Target, type II secretion system protein I from Serratia marcescens (possibly one domain of it): MRSLSAIEAKTVALWVADNQLTLLQLDPRPPTLAWHSGTTVMAGETWHWRYRGRETSDAGMRAIAIEVRRDPQDRNALVEMLTYRALP
Starting antibody, heavy and light variable domains, each numbered sequentially: VH: EVQLQQSGVELVRAGSSVKMSCKASGYIFVTHYLNWVKQRPGQGLEWIGYNDPLTGEATYNEKFKGKTTLTVDKSSNTAYMQLRSLTSEDSAVYFCARFHTETITPDKDYWGQGTTLTVSS VL: DIQMTQIPSSLSASLGDRVSISCRASQDVYGLLNWYQQKPDGTIKLLIYFAKNLESGVPSRFSGSGSGTDYSLTISNLEQEDIATYFCQQLYRYPLTFGGGTKLEIK

Co-folded model of the target and the binder:
């Protein structure tokens, strides 16, 4: 299996993050404030993600932050993304 | 298989400090927050805060910010809680806990056995 | 802070009974509410996560319900091992907060 270049890895990691955030927009319950972890296989590799809800100044809104890593022990994420959703 | 093993009973004088530990085993330490909870005799549970073991960062209940310091040692899979300026109100059982937080992947809560702290005057 | 009011504070019932414990939040917690059991020896375990989901290994006689600010834990067919104190916890906002507890005894 050929390893991904740095640019390719970040691009795939962004796709992983975006897919997870999209799925979270469909869940009727807001995520908790704790990190929730999982994996996704994409482009022949296993990607380790974690997401959490974060409080916002707008009571009707919750932020969702996601991090994606190749190595789940890395202190630094390869990608970080933030999105927002309305509370039901 | 998953265990949170807490340090033993503490009897300490008012005004001093104490540091208690919570050693995790049976899972990948960095995957879950490690929470601390206080229970005074005959009373309910109070959430103190947590560490994110991946980064070492702590989040505190504002009530406990001046009282506690939460740290982790990734190399030994151990979380620590230091309580300072002890008073009789700090006499309690202190739990470490890994809360169930997932909805779509397997998860489970685990609690340590508790550390009993008695503060003497 | 979100206050969790738990009723009753104590409860006495017979083996085989069906009992319910109430937990009211001072604001909507969006179903992010857990129920815990603390046995007399002090050990704590989760029964119900996110209002209605049964934790692995917990008997089906335990169930949870509710939404918004009002939640309940129901125990059907009470057994001797159910002697414990029960706590609700909201996980919606920091600081995380627990109800005051319900001590259950079997007469």
């Amino acid at each position: 299996m050929r390893s991904l270049s740095a640019i390719e890895a970040k691009t795939v990691a962004l796709w992983v993050a975006d897919n997870q955030l999209t799925l979270l927009q469909l869940d009727p319950r807001p995520p908790t404030l704790a990190w929730h972890s999982g994996t996704t296989v994409m482009a022949g590799e296993t990607w380790h993600w974690r997401y959490r809800g974060r409080e916002t100044s707008d009571a009707g809104m919750r932020a969702i932050a996601i991090e994606v890593r190749r190595d789940p022990q890395d202190r630094n994420a390869l990608v970080e993304m933030l999105t927002y959703r309305a509370l039901p | 298989e998953v265990q949170l093993q807490q340090s033993g009973v503490e009897l300490v004088r008012a005004g001093s400090s104490v540091k208690m530990s919570c050693k995790a085993s049976g899972y990948i330490f960095v995957t879950h927050y490690l929470n601390w909870v206080k229970q005074r005799p005959g009373q309910g549970l109070e959430w103190i805060g947590y560490n994110d073991p991946l980064t070492g960062e702590a989040t505190y209940n504002e009530k406990f910010k001046g009282k506690t310091t939460l740290t982790v040692d990734k190399s030994s899979n151990t979380a620590y809680m230091q309580l300072r300026s002890l008073t009789s109100e700090d006499s309690a059982v202190y739990f470490c806990a890994r809360f169930h937080t997932e909805t779509i992947t397997p998860d489970k809560d685990y609690w340590g056995q508790g550390t009993t702290l008695t503060v003497s005057s | 802070d979100i206050q969790m009011t738990q009723i009753p504070s104590s409860l006495s019932a017979s083996l085989g009974d069906r009992v319910s414990i109430s937990c009211r939040a001072s604001q909507d917690v969006y179903g992010l509410l857990n129920w815990y059991q603390q046995k007399p020896d002090g050990t704590i375990k989760l029964l119900i996560y996110f209002a209605k989901n049964l934790e692995s290994g917990v008997p089906s006689r335990f169930s949870g319900s509710g939404s918004g600010t009002d939640y309940s834990l129901t125990i059907s067919n009470l057994e001797q091992e159910d002697i414990a104190t029960y706590f609700c916890q909201q996980l919606y906002r920091y600081p995380l907060t627990f109800g005051g507890g319900t001590k259950l005894e079997i007469k």

Every structure here is a model, and every effect on binding is a computed judgment of how well the modelled interface holds together, not a laboratory measurement.

## Step 1: heavy Y33T

Heavy Y33T appears beneficial to predicted binding, and it is carried forward. Position 33 sits in CDR-H1. In the parent sequence, the Tyr33 side chain hydrogen-bonds to the backbone of the target's Leu33, packs against Ala34 and Trp35, and hydrogen-bonds to Arg52. Thr33 keeps only the packing on Trp35. Nearby, heavy Asp52 now packs on Trp35 and heavy Glu102 hydrogen-bonds to Tyr51. The direct contacts alone don't explain the gain; perhaps the smaller side chain gives its neighbors room.

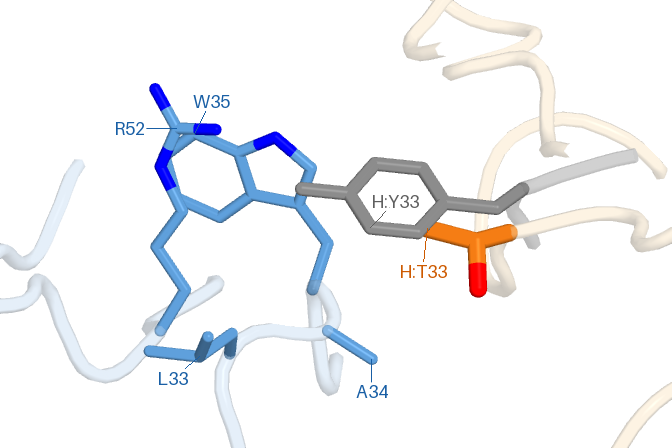
Heavy Y33T, with the old side chain in gray, the new one in orange, and the target's Leu33, Ala34, Trp35 and Arg52 in blue. The close-ups each come from a single predicted structure, whose polar contacts are dashed; only those that persist from model to model count as bonds in the text.

## Step 2: heavy I104H + light Y30R

Scored heavy I104H + light Y30R. Verdict: neutral, by prediction, so the parent sequence stands. In CDR-H3, Ile104 packs on the target's Leu24, while His104 packs on Asp27 instead. In CDR-L1, Tyr30 lies against Pro30, Leu87 and Pro88. Arg30 keeps Pro30, and its side chain hydrogen-bonds to the backbone of Pro88. A plausible reading is that the new polar contact roughly repays the lost aromatic packing.

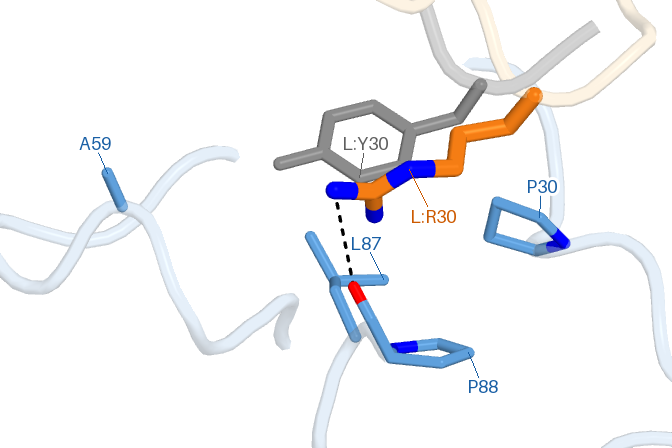
Light Y30R beside the target's Pro30, Ala59, Leu87 and Pro88.

## Step 3: heavy T103L + light F50Y + light Y92F

Variant heavy T103L + light F50Y + light Y92F, scored against the target: no predicted change in affinity. The parent sequence is kept. In CDR-H3, Thr103 hydrogen-bonds to the target's Arg29; Leu103 does so through its backbone and packs on Arg29 and Pro31. In CDR-L2, Tyr50 packs on Arg29 and Thr32 just as Phe50 does. In CDR-L3, Phe92 loses the tyrosine's hydrogen bond to the backbone of Ala59, but keeps its own backbone hydrogen bond to Arg62 and its packing on Arg62 and Leu87. The aromatic ring, common to both residues, probably supplies most of the contact at position 92.

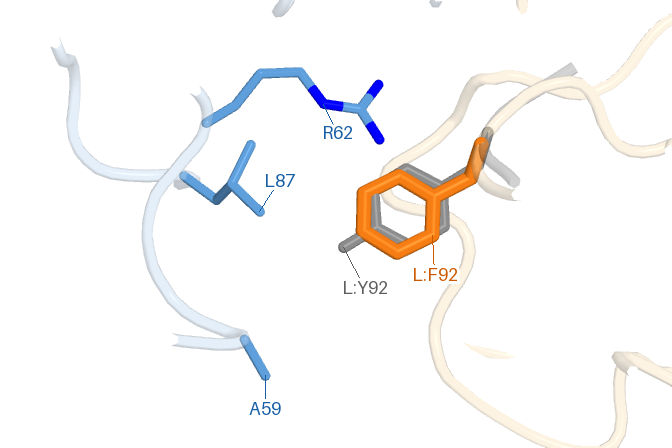
Light Y92F beside the target's Ala59, Arg62 and Leu87.

## Step 4: heavy H32W + heavy T101Y + light R93W

For heavy H32W + heavy T101Y + light R93W, the model expects binding to fall, and the trio is dropped. His32, in CDR-H1, has no lasting contact with the target, and Trp32 only grazes His36. In CDR-H3, Thr101 packs on Thr32, and Tyr101 extends that packing to Ala34 and His36. In CDR-L3, Arg93 forms a salt bridge with the target's Glu55, which Trp93 replaces with a hydrogen bond and packing. Losing that charge pair may contribute, but the three mutations are not separated.

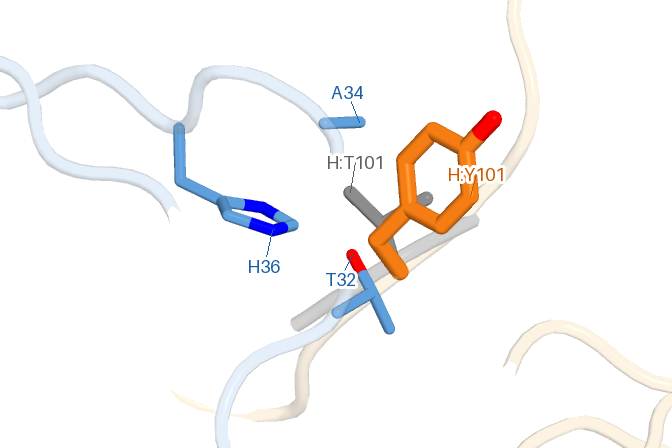
Heavy T101Y beside the target's Thr32, Ala34 and His36.

## Step 5: heavy L54H + heavy T101N + light F50Q

Heavy L54H + heavy T101N + light F50Q appears detrimental to predicted binding, and the parent sequence is retained. In CDR-H2, Leu54 packs on the target's Arg50, Arg69 and Gln73; His54 loses Gln73. In CDR-H3, Asn101 trades packing on Thr32 for packing on His36 and a hydrogen bond to the backbone of Trp35. In CDR-L2, Gln50 gives up Thr32, keeps Arg29, and hydrogen-bonds to the backbone of Pro30. Heavy Asp52 also stops packing on Trp35. All three mutations bring in more polar side chains, which may not repay the lost packing; which one matters most is unresolved.

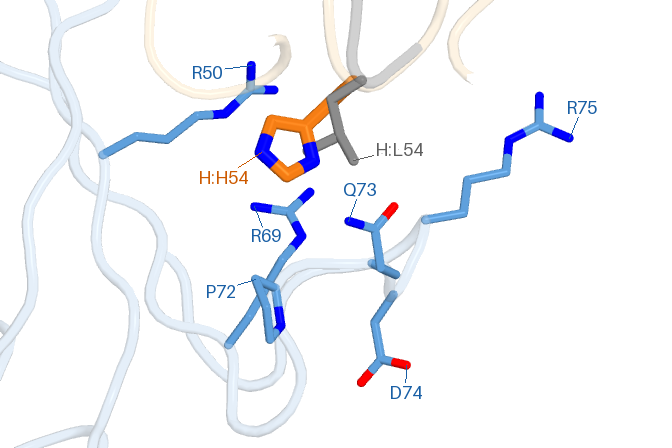
Heavy L54H beside the target's Arg50, Arg69, Pro72, Gln73, Asp74 and Arg75.

## Step 6: heavy T33D + light Y92F

Scored heavy T33D + light Y92F. Verdict: a predicted gain, and both mutations are carried forward. Thr33 packs on the target's Trp35. Asp33 keeps that packing and adds a side-chain hydrogen bond to Trp35's backbone. Phe92 again gives up the hydrogen bond to the backbone of Ala59 while holding Arg62 and Leu87. Asp33 also places a negative charge in a region that includes the target's Arg52, which may help. Still, the pair is scored together, so neither mutation can claim the gain alone.

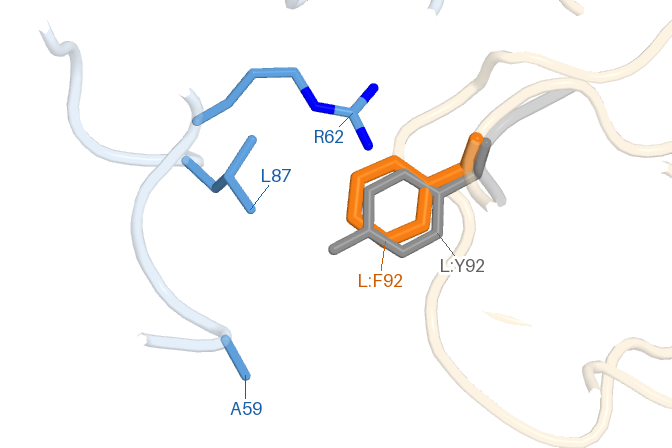
Light Y92F beside the target's Ala59, Arg62 and Leu87, as modelled in this pair.

## Step 7: light F50L

Variant light F50L, scored against the target: no predicted change in affinity. The parent sequence stays. Phe50, in CDR-L2, packs on the target's Arg29 and Thr32, whereas Leu50 packs on Arg29 alone. Elsewhere, heavy Glu102 gains a hydrogen bond to Tyr51, and heavy Thr103 gains one to Arg29. This mutation stands alone, so the reading is cleaner: a smaller hydrophobic side chain seems sufficient here.

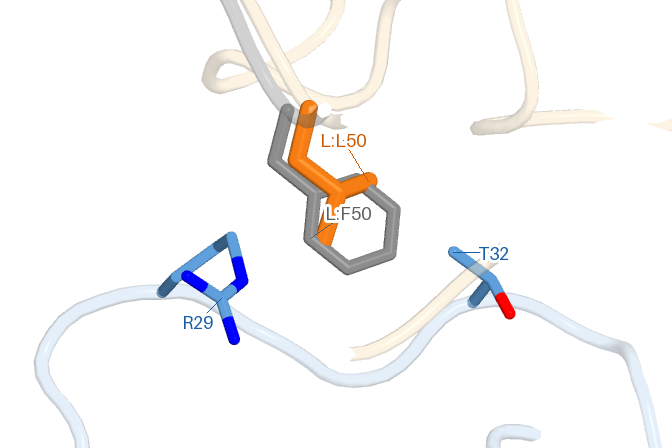
Light F50L beside the target's Arg29 and Thr32.

## Step 8: heavy D33K + heavy Y50W + light F50L

For heavy D33K + heavy Y50W + light F50L, the model expects binding to fall, so none is kept. Lys33 still packs on the target's Trp35, but its side chain now hydrogen-bonds to the backbone of Leu33, and its positive charge lies close to Arg52. In CDR-H2, Tyr50 hydrogen-bonds to Arg52; Trp50 loses that bond and packs on Leu33 and Ala34. Light F50L is neutral by itself in Step 7, so suspicion falls on the heavy-chain pair. Repulsion between Lys33 and Arg52 is a likely contributor.

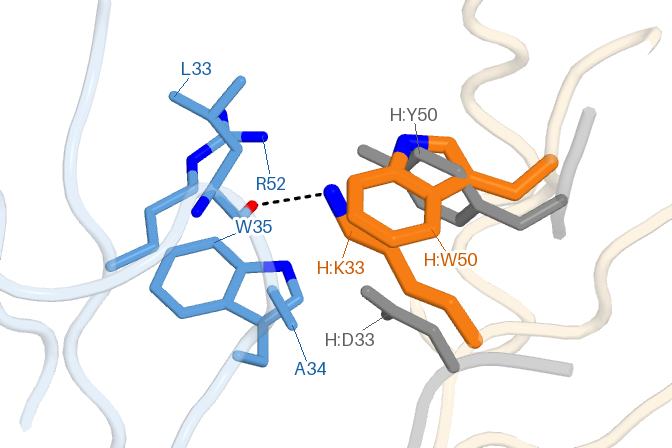
Heavy D33K + Y50W beside the target's Leu33, Ala34, Trp35 and Arg52.

## Step 9: heavy D52F + light F92W

Heavy D52F + light F92W appears strongly detrimental to predicted binding, and the parent sequence is kept. Asp52, in CDR-H2, hydrogen-bonds to and packs on the target's Trp35, and forms a salt bridge with Arg50. Phe52 packs on both residues but cannot replace the charge pair. Trp92 keeps the contacts of Phe92 and adds Pro30. Heavy Leu54 also loses Arg50 and Arg69. The missing negative charge at position 52 is a reasonable suspect, though the pair leaves the light-chain mutation's share open.

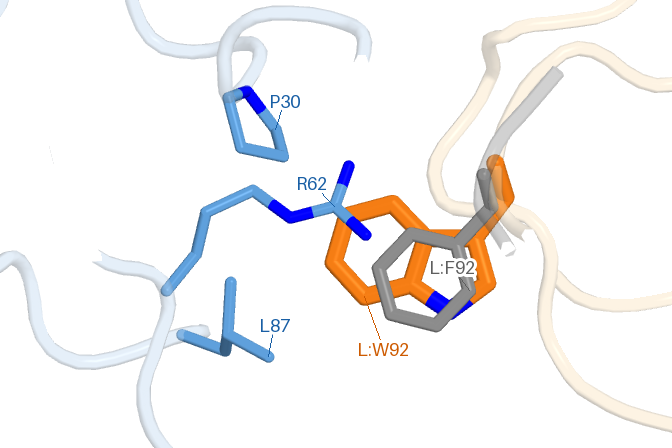
Light F92W beside the target's Pro30, Arg62 and Leu87.

## Step 10: heavy T31L + heavy T55D + heavy D107R

Scored heavy T31L + heavy T55D + heavy D107R. Verdict: a predicted gain, and all three mutations join the parent sequence. In CDR-H1, Leu31 keeps the backbone hydrogen bond to the target's Ser37 and the packing on it that Thr31 has. In CDR-H2, Asp55 loses Thr55's backbone hydrogen bond to Arg75 and makes only slight contact there. In CDR-H3, position 107 has no lasting target contact before or after. Heavy Thr103 newly packs on Trp49 and Tyr51. The contacts at the mutated positions don't account for the gain, and the credit cannot be divided.

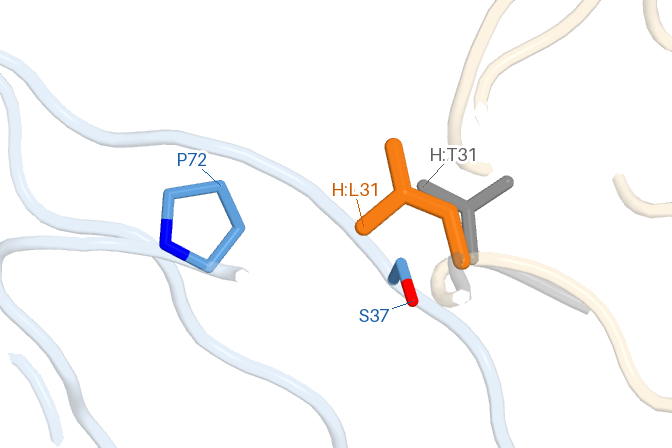
Heavy T31L beside the target's Ser37 and Pro72.

## Step 11: heavy D55E

Variant heavy D55E, scored against the target: no predicted change in affinity. The parent sequence remains. Asp55 makes only slight contact with the target's Arg75. The longer Glu55 forms salt bridges with Arg50 and Arg69, but also brings its negative charge close to Glu67. Attraction and repulsion may roughly cancel, a reminder that extra salt bridges don't guarantee a better predicted interface.

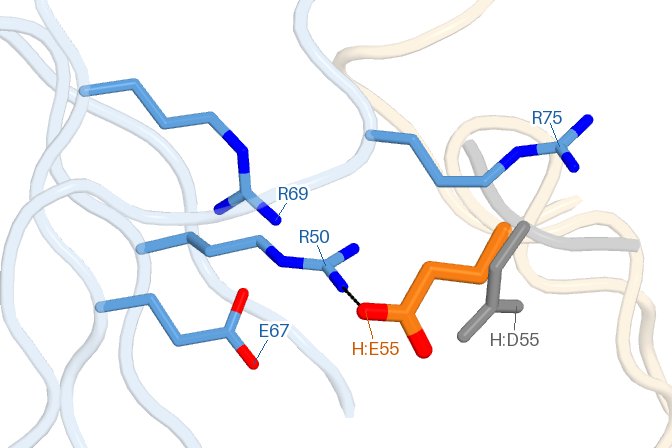
Heavy D55E beside the target's Arg50, Glu67, Arg69 and Arg75.

## Step 12: heavy D33P

For heavy D33P, the model expects binding to fall, and Asp33 stays. Its side chain hydrogen-bonds to the backbone of the target's Trp35 and packs on that residue. Pro33 has only a faint contact with Trp35. In CDR-H3, Glu102 loses its salt bridge with Arg29, and Thr103 loses both its hydrogen bond to the backbone of Ser37 and its packing on Trp49. Proline's side chain has neither charge nor hydrogen-bonding ability, which probably explains part of the loss.

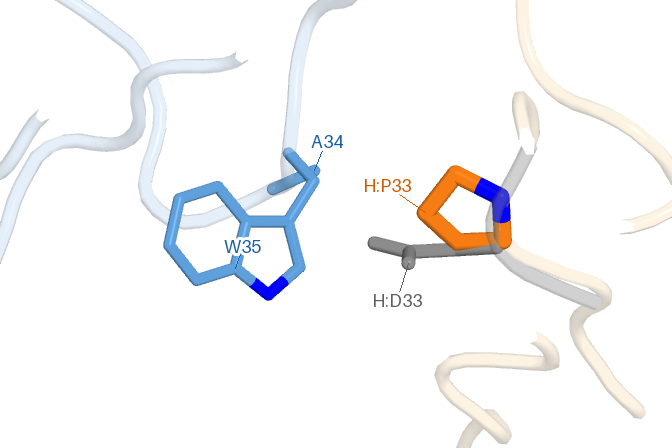
Heavy D33P beside the target's Ala34 and Trp35.

## Step 13: heavy L31F + light Y30I

Heavy L31F + light Y30I appears strongly detrimental to predicted binding, and the parent sequence is kept. Phe31 packs on the target's Ser37, His48, Trp49, Arg50 and Pro72, far more than Leu31 touches, but the backbone hydrogen bond to Ser37 disappears. Light Ile30 retains Pro30 and Pro88 and loses Leu87. Heavy Asp52 stops packing on Trp35, and heavy Thr103 stops packing on Tyr51. The bulk of Phe31 may disturb these neighbors, but the paired mutation keeps that uncertain.

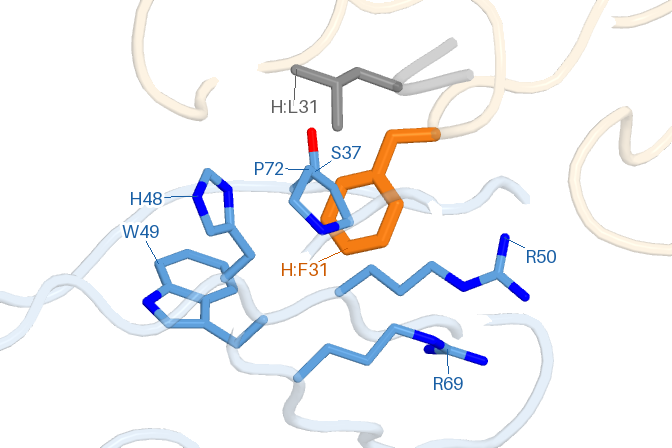
Heavy L31F beside the target's Ser37, His48, Trp49, Arg50, Arg69 and Pro72.

## Step 14: heavy L31V

Scored heavy L31V. Verdict: neutral, by prediction, so Leu31 remains. Val31 keeps the backbone hydrogen bond to the target's Ser37 but loses the packing on it. Heavy Ile104 now packs on Ser37 instead, which may compensate. Tested alone, this mutation suggests that a modest hydrophobic side chain is enough at position 31.

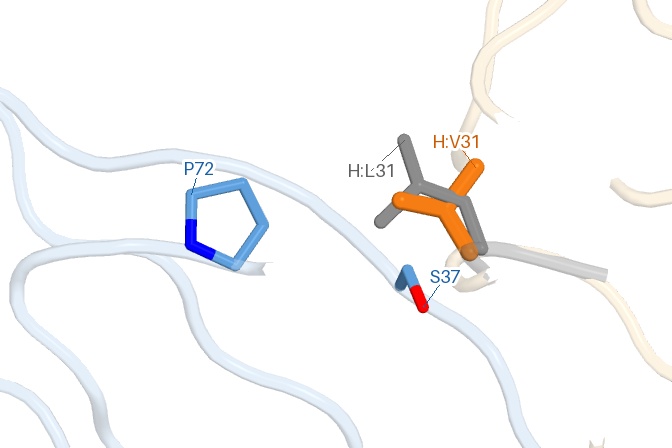
Heavy L31V beside the target's Ser37 and Pro72.

## Step 15: heavy D33N + light L91I

Variant heavy D33N + light L91I, scored against the target: a large predicted loss in affinity. The parent sequence stands. Asn33 is close in size to Asp33 but uncharged; it loses the hydrogen bond to the backbone of the target's Trp35 and only brushes Ala34 and Trp35. In CDR-L3, Leu91 has slight contact with Thr32 and Leu33, while Ile91 packs on Thr32. The lost negative charge at position 33 may matter, though the pairing prevents a firm assignment.

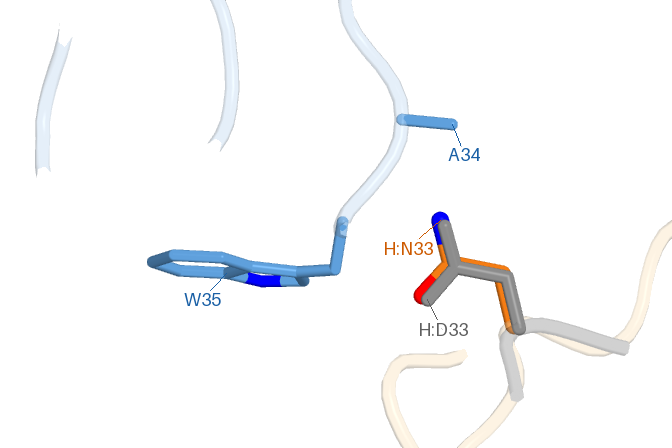
Heavy D33N beside the target's Ala34 and Trp35.

## Step 16: heavy T101F + heavy T103S + light F92Y

For heavy T101F + heavy T103S + light F92Y, the model expects binding to fall sharply, and the trio is rejected. Phe101 packs on the target's Thr32 and Ala34 and gains a backbone hydrogen bond to Thr32. Thr103 packs on His36, Trp49 and Tyr51, and its side chain hydrogen-bonds to the backbone of Ser37; Ser103 keeps none of this, making only a backbone hydrogen bond to Arg29. Tyr92 regains the hydrogen bond to the backbone of Ala59. Meanwhile, heavy Asp33 loses Trp35. The smaller Ser103 may leave too little packing, but no single mutation is isolated.

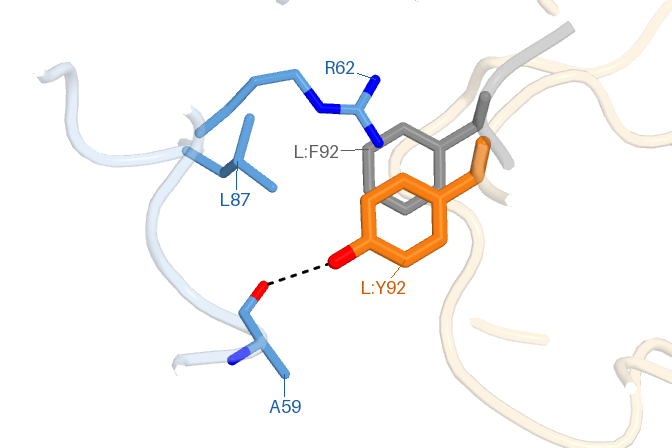
Light F92Y beside the target's Ala59, Arg62 and Leu87.

## Step 17: heavy D52Q + light Y30R

Heavy D52Q + light Y30R appears strongly detrimental to predicted binding, and neither mutation is kept. Asp52's hydrogen bond to the target's Trp35 and salt bridge with Arg50 both vanish; Gln52 merely skims Trp35. Light Arg30 repeats its earlier exchange, keeping Pro30 and hydrogen-bonding to the backbone of Pro88. Since light Y30R belongs to a neutral pair in Step 2, the uncharged Gln52 is the likelier cause, though not a proven one.

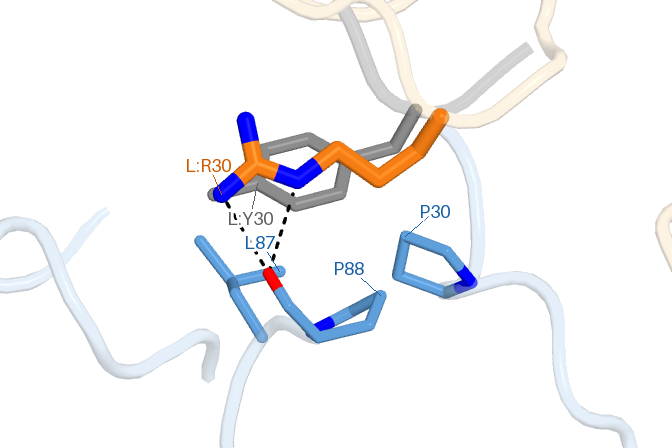
Light Y30R beside the target's Pro30, Leu87 and Pro88.

## The final design

The best design is the parent sequence left by Step 10. Relative to the start, it carries heavy T31L + Y33D + T55D + D107R and light Y92F, and its predicted binding is far better.

Final heavy and light variable domains: VH: EVQLQQSGVELVRAGSSVKMSCKASGYIFVLHDLNWVKQRPGQGLEWIGYNDPLDGEATYNEKFKGKTTLTVDKSSNTAYMQLRSLTSEDSAVYFCARFHTETITPRKDYWGQGTTLTVSS VL: DIQMTQIPSSLSASLGDRVSISCRASQDVYGLLNWYQQKPDGTIKLLIYFAKNLESGVPSRFSGSGSGTDYSLTISNLEQEDIATYFCQQLFRYPLTFGGGTKLEIK

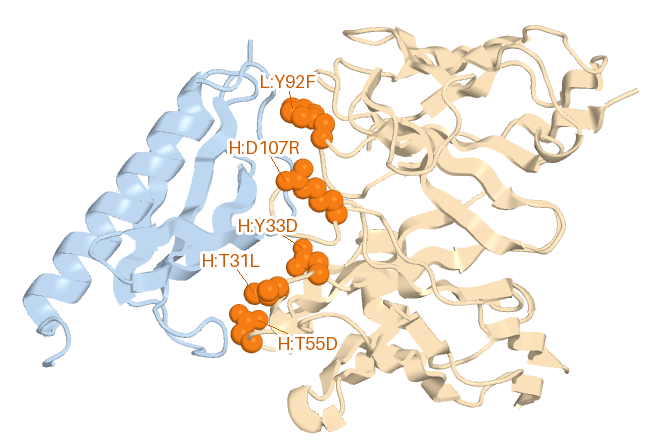
The whole final complex, with the target in pale blue, the binder in pale orange, and the side chains that differ from the start as orange spheres.

## What this target wants from a binder

The predictions favor negative charge at two heavy-chain positions facing an arginine-rich surface. Asp52 pairs with the target's Arg50 and holds Trp35; both replacements accompany large losses, each alongside another mutation. Asp33 also holds Trp35. Proline alone is worse there, and lysine and asparagine appear only in losing combinations.

Heavy position 31 suits a modest hydrophobic side chain: leucine and valine score alike, while phenylalanine belongs to a badly losing pair. Position 55 accepts aspartate or glutamate equally. Thr101 and Thr103 are best left alone, although T103L is tolerated within one neutral trio.

On the light chain, position 50 wants a hydrophobic contact with Arg29, and leucine serves as well as phenylalanine. Position 92 favors a phenylalanine or tyrosine ring against Arg62 and Leu87, with the choice between them unsettled. Arg93 is worth keeping for its salt bridge with Glu55.

The things to avoid are positive charge near Arg52, loss of the acidic side chains at heavy 33 and 52, and bulk added merely to collect contacts.